# Nanobody design against a Pseudovibrio GNAT family acetyltransferase

Target sequence: MTLILSSDDAPHFLTQLCDWFAQEWGELDPVNLRQSDLEGPSPLLAISEEGKLIGGLAFTIAPEPQSTTNSIWINALLVAPEHRRKGIASKLVSAAEKAAALKGITELFVYTEYAALYTGCFWELLETKEGNSVLSKALEPRVREEPL

Starting nanobody, numbered sequentially: EVQLVESGGGLVQPGGSLRLSCAASGFTSSRASMAWFRQAPGKEREGVSGIIGRRGRTYYADSVKGRFTISSDNAKNTVYLQMNSLRPEDTAVYYCARPNFYGPSWLYPGFMKYWGKGTLVTVSS

This is the structural model for those sequences.
Amino acid sequence: MTLILSSDDAPHFLTQLCDWFAQEWGELDPVNLRQSDLEGPSPLLAISEEGKLIGGLAFTIAPEPQSTTNSIWINALLVAPEHRRKGIASKLVSAAEKAAALKGITELFVYTEYAALYTGCFWELLETKEGNSVLSKALEPRVREEPL
Amino acid sequence: EVQLVESGGGLVQPGGSLRLSCAASGFTSSRASMAWFRQAPGKEREGVSGIIGRRGRTYYADSVKGRFTISSDNAKNTVYLQMNSLRPEDTAVYYCARPNFYGPSWLYPGFMKYWGKGTLVTVSS
């Protein structure tokens, strides 16, 4: 049974997740990172029954296609090779939709080589160019509108 | 202060070659992903090539495959674009760019956080 957590709830895995992302897509420049300034949700973790990190997903802010309007994007998704084809990526995407909706985000975007994963989660395909696709998902927000 | 500086642009005849360089300074990592984009007059900025991740996986737009080669010298924080068999349609301002986010980003200008000022390449008789 795979557990999907916010990195806020288990921050000791975040270093490992960031190292996996850096191996795949290159290192970030820490001098240009802003601590806790992202508007999207914190990264998500997939944790095995044995308590090991087996996948993760992260968000970024970038302009929408053909627009100057910024929106929230899923910008990274990895599942450990030995745990693939077990629905973990789909669980991470579904958790990302929920986490974004809880923050009042009404639409998510993704840029991916793996469009079928997202169309299987009922994301709308917007364009494909040179093996990469942009997709979006409209969300129904679940944010409390009134303070106490 | 972070900075990306392109060089090596110029005027060249069709069929000729140029080598572009992008020197990065002020960054703390030499293993970040890097990409080249270009923008012809009146057109949208488009991805040309990228070098991605610690393993240096390379990507090319279909229009340049077999003619252009991206490479890096991580010790010098410099990325190169060797452009061979140049055509008039390669005429553009060439920009190097660097994301500061994880993810597949080499063709999408919206994910690039840092841009050079660009270097003009003109391919004309």

None of these binders has been made or assayed, and all structures and binding effects are predictions.

## CDR3 and the target's aromatic residues

The first variant makes L107→Y in the binder's CDR3, where leucine grazes target Y111, K129, E130 and N132. Computed binding is about level, so the starting design remains the template, the best design so far. Tyrosine rests against target K129 and E130 without evident benefit.

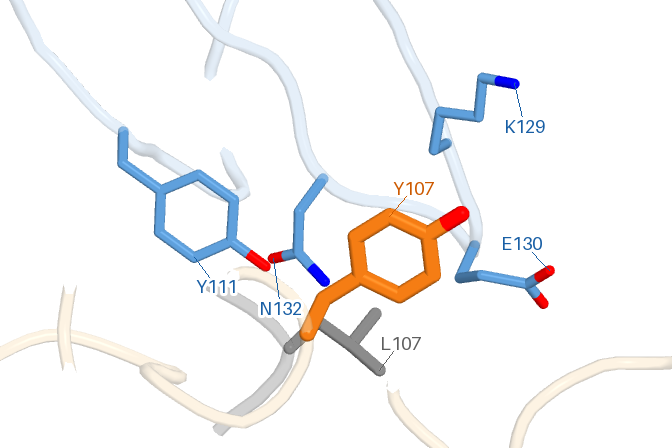
L107→Y beside target Y111, K129, E130 and N132, with the old side chain gray, the new one orange and target residues blue. The close-ups each come from a single predicted structure, whose polar contacts are dashed; the text goes by what most predictions agree on, which may be fewer bonds.

Y102→W replaces a tyrosine that lies against target F21, A22, W25 and L28 and hydrogen-bonds with N75 and the C18 backbone. The prediction hardly moves, and tyrosine stays. Tryptophan covers much the same hydrophobic pocket and bonds to the target's G26 backbone, suggesting that either large ring fits.

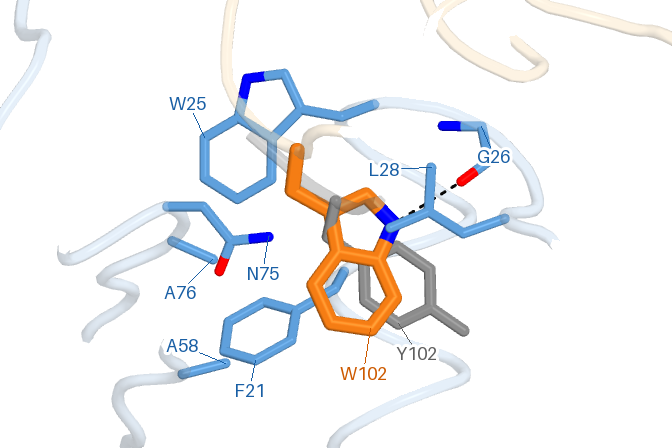
Y102→W among target F21, W25, G26, L28 and N75.

F111→M removes the binder ring that contacts target A62, W73 and Y111. The predicted loss is large. No reliable binding pose emerges, perhaps because flexible methionine cannot replace a flat ring against these aromatics.

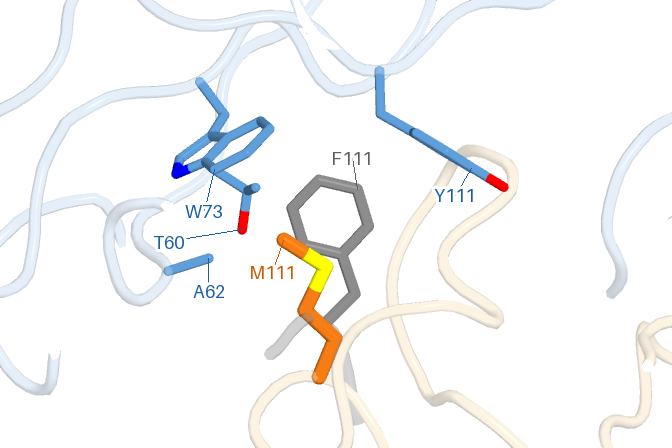
F111→M near target A62, W73 and Y111.

Y102→N puts a small polar residue where tyrosine meets target F21, A22, W25 and L28. This variant scores far below the template. Asparagine lies against target W25, G26 and E27, and neighboring binder residues N100 and G103 lose hydrogen bonds. An underfilled hydrophobic pocket is the likely cause.

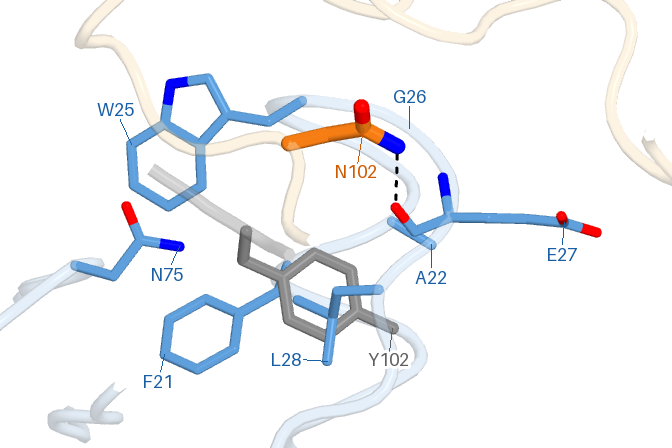
Y102→N with target F21, W25, G26, E27 and L28.

F101→L + G103→V alters a ring touching target T60 and a glycine bonded backbone to backbone with target N75. Computed binding goes down. Leucine touches both residues, but valine loses the bond, and binder P104 leaves target Y111. Valine may distort the loop, though the two effects are not separated.

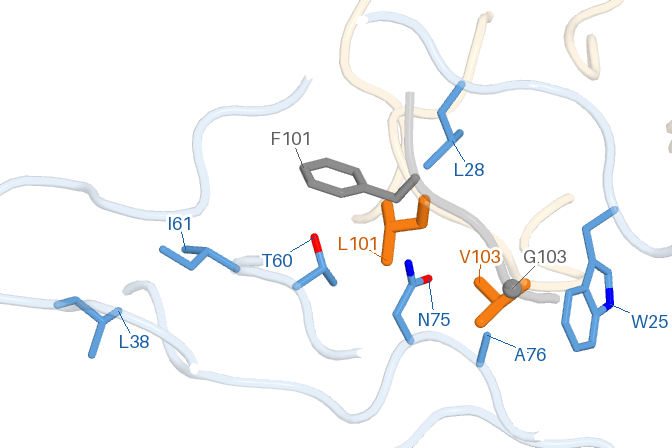
F101→L + G103→V near target W25, T60, N75 and A76.

## CDR1 and the flanks of CDR3

S33→D + Y108→N changes a CDR1 serine bonded to the target's W25 backbone and a CDR3 tyrosine that contacts target W73 and Y111 and bonds to the P63 backbone. The pair comes out far behind in the prediction. The binder cannot be placed reliably; the missing ring, the added charge or both could be responsible.

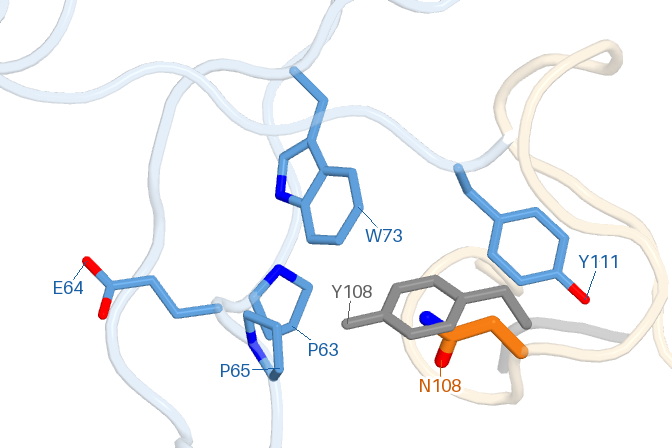
Y108→N beside target P63, W73 and Y111.

F101→I exchanges the ring against target T60 for a branched aliphatic side chain. Computed binding goes up, and this variant becomes the template. Isoleucine also touches T60, so the contacts do not explain the gain.

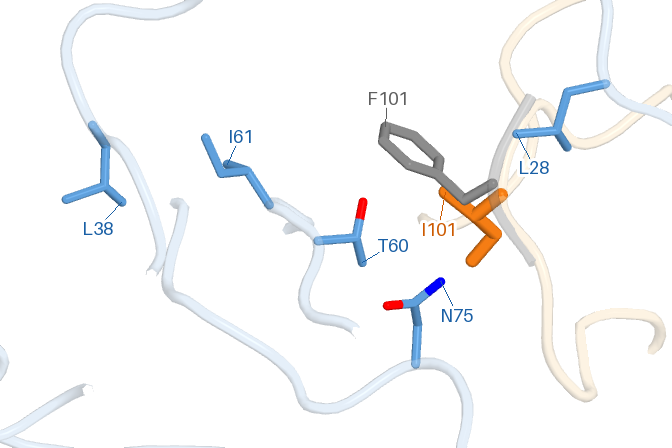
F101→I near target L28, T60 and N75.

S33→D, now alone, replaces the hydroxyl bonded to the target's W25 backbone. It scores below the new template. Aspartate loses the bond and only brushes W25, probably because a carboxylate cannot donate a hydrogen bond. The larger loss with Y108→N, although on the earlier template, suggests that tyrosine matters too.

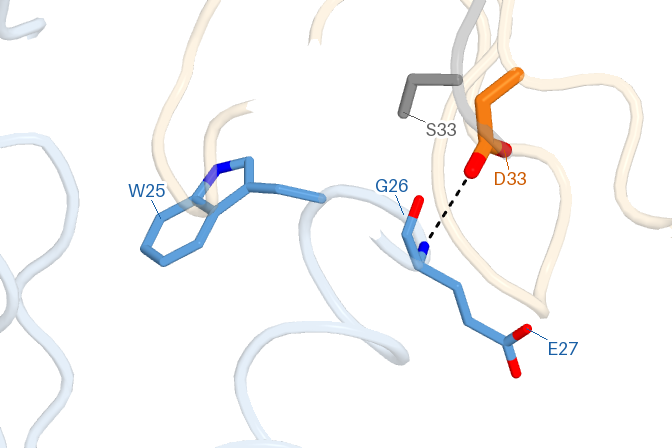
S33→D beside target W25, G26 and E27.

G103→M + F111→V enlarges a glycine now in light contact with target W25, N75 and A76, and shrinks the residue against target A62, W73 and Y111. Computed binding drops sharply. The pose shifts: methionine reaches W73 and Y111, while valine only skims A62. Losing the ring plausibly hurts again, though crowding at binder position 103 may contribute.

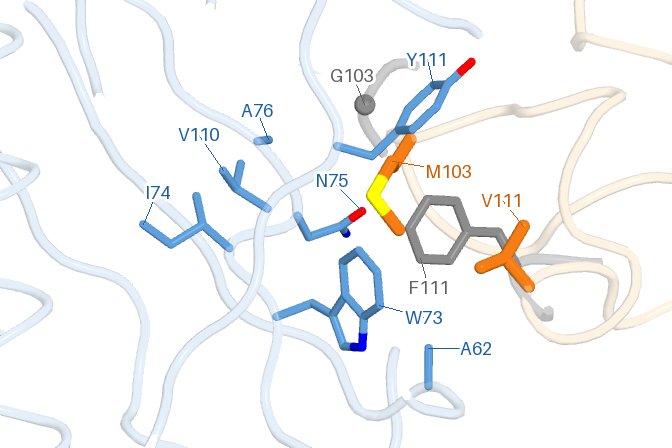
G103→M + F111→V among target A62, W73, N75 and Y111.

S29→V replaces a CDR1 serine hydrogen-bonded to target E27. The prediction is essentially unchanged, and the template keeps serine. Valine makes no lasting contact, but new bonds from binder R98 and Y114 to the target's E27 backbone and D29 may compensate.

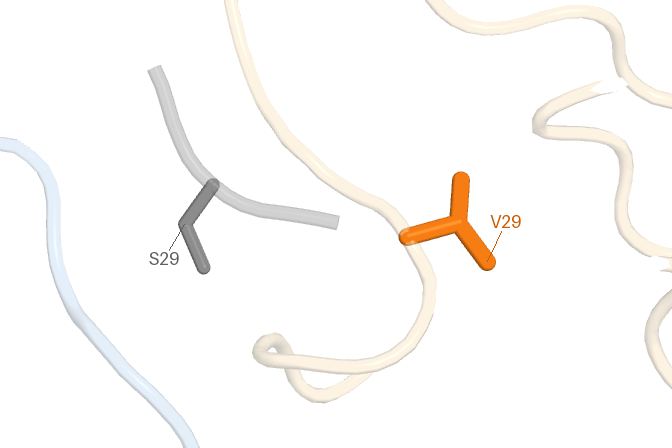
S29→V, with the old binder laid onto the new pose and no target residue close enough to draw.

## CDR3 along the target's strands

I101→L + S105→T makes conservative substitutions at residues that respectively touch target T60 and graze target Y111. The variant scores about even with the template and is not kept. Both contacts persist, suggesting that binder position 101 accepts either aliphatic shape.

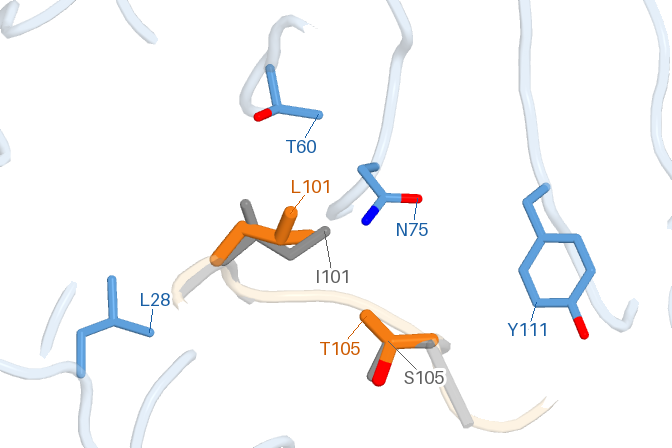
I101→L + S105→T near target T60, N75 and Y111.

L107→N + K113→A replaces a leucine lying against target E130 and N132 and a lysine bonded to the target's N32 backbone. The result is a predicted gain, and both substitutions enter the template. Binder N107 bonds through its backbone to target Y111, while A113 gives up the lysine's bond. Binder W106 now meets target E130 and bonds to N132. The loop may seat better, but neither substitution can be credited alone.

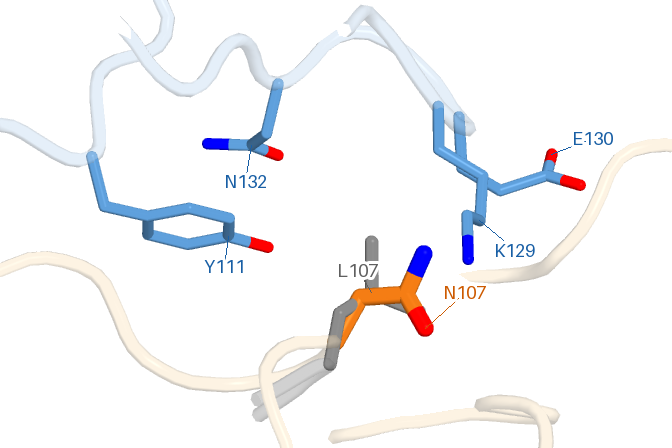
L107→N beside target Y111, K129, E130 and N132.

## CDR2 and the pocket beside the target's helix

G53→V + Y102→L changes a CDR2 glycine that skims target E24, W25 and G26, and the tyrosine against target F21, A22 and L28. The pair falls behind in the prediction. Valine finds no steady partner; leucine keeps F21 and L28 but loses A22 and the backbone bond to target N75. Poorer pocket filling is plausible, although valine may share responsibility.

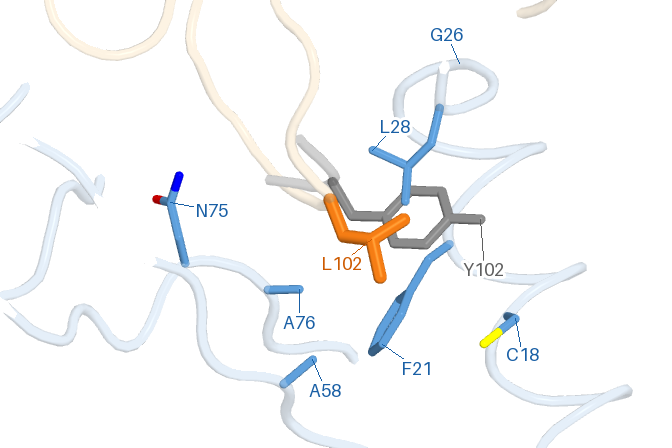
Y102→L among target C18, F21, L28 and N75.

Y102→R + S105→D introduces charges at that same pocket tyrosine and at the serine grazing target Y111. A large predicted loss follows. Arginine retains target F21, L28 and the backbone bond to N75, and aspartate also bonds to N75, but binder W106 loses its bond to target N132. The cost of burying either charge may outweigh the new hydrogen bonds.

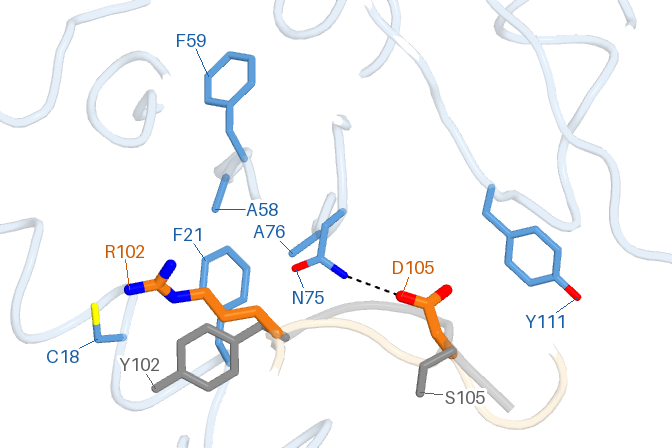
Y102→R + S105→D near target F21, N75 and Y111.

I52→V + R54→P alters two CDR2 residues: isoleucine touches target W25, while arginine contacts target A22 and Q23 and forms a salt bridge with E27. This variant comes out ahead in the prediction and becomes the template. Valine keeps W25 and proline keeps Q23, without the salt bridge. These contacts do not explain the gain; proline might stiffen the loop, but its effect is not isolated.

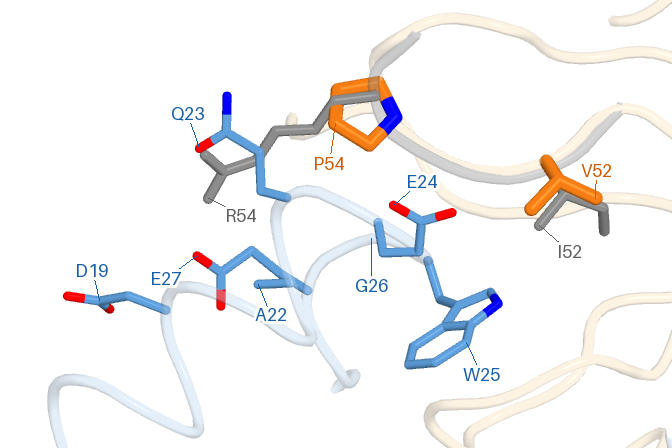
I52→V + R54→P beside target A22, Q23, W25 and E27.

## The whole interface

The best design carries I52→V + R54→P + F101→I + L107→N + K113→A. Its computed binding is far above the start's, and its interface is predicted with confidence.

Final sequence: EVQLVESGGGLVQPGGSLRLSCAASGFTSSRASMAWFRQAPGKEREGVSGIVGPRGRTYYADSVKGRFTISSDNAKNTVYLQMNSLRPEDTAVYYCARPNIYGPSWNYPGFMAYWGKGTLVTVSS

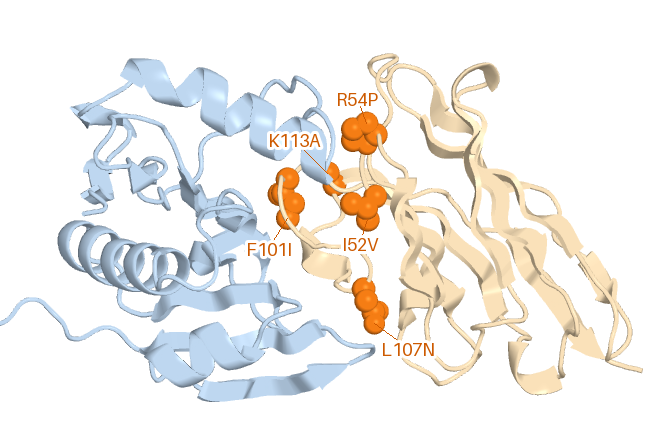
The final complex, with the target pale blue, the binder pale orange and side chains that differ from the start as orange spheres.

The predictions favor aromatic anchors in CDR3. Binder position 102 suits tyrosine or tryptophan in the pocket formed by target F21, W25 and L28, while binder F111 and probably Y108 supply the rings needed against target W73 and Y111.

Around these anchors, they favor isoleucine over phenylalanine at binder position 101, and serine at 33 to bond with the target's W25 backbone. Binder N107 with A113, and V52 with P54, are favored as pairs. Glycine is the safer choice at 103, although its replacements appear only alongside other substitutions.

The predictions argue against trading the anchor rings for smaller, flexible or charged side chains, and against aspartate at binder position 33. Added contacts alone do not ensure a predicted gain.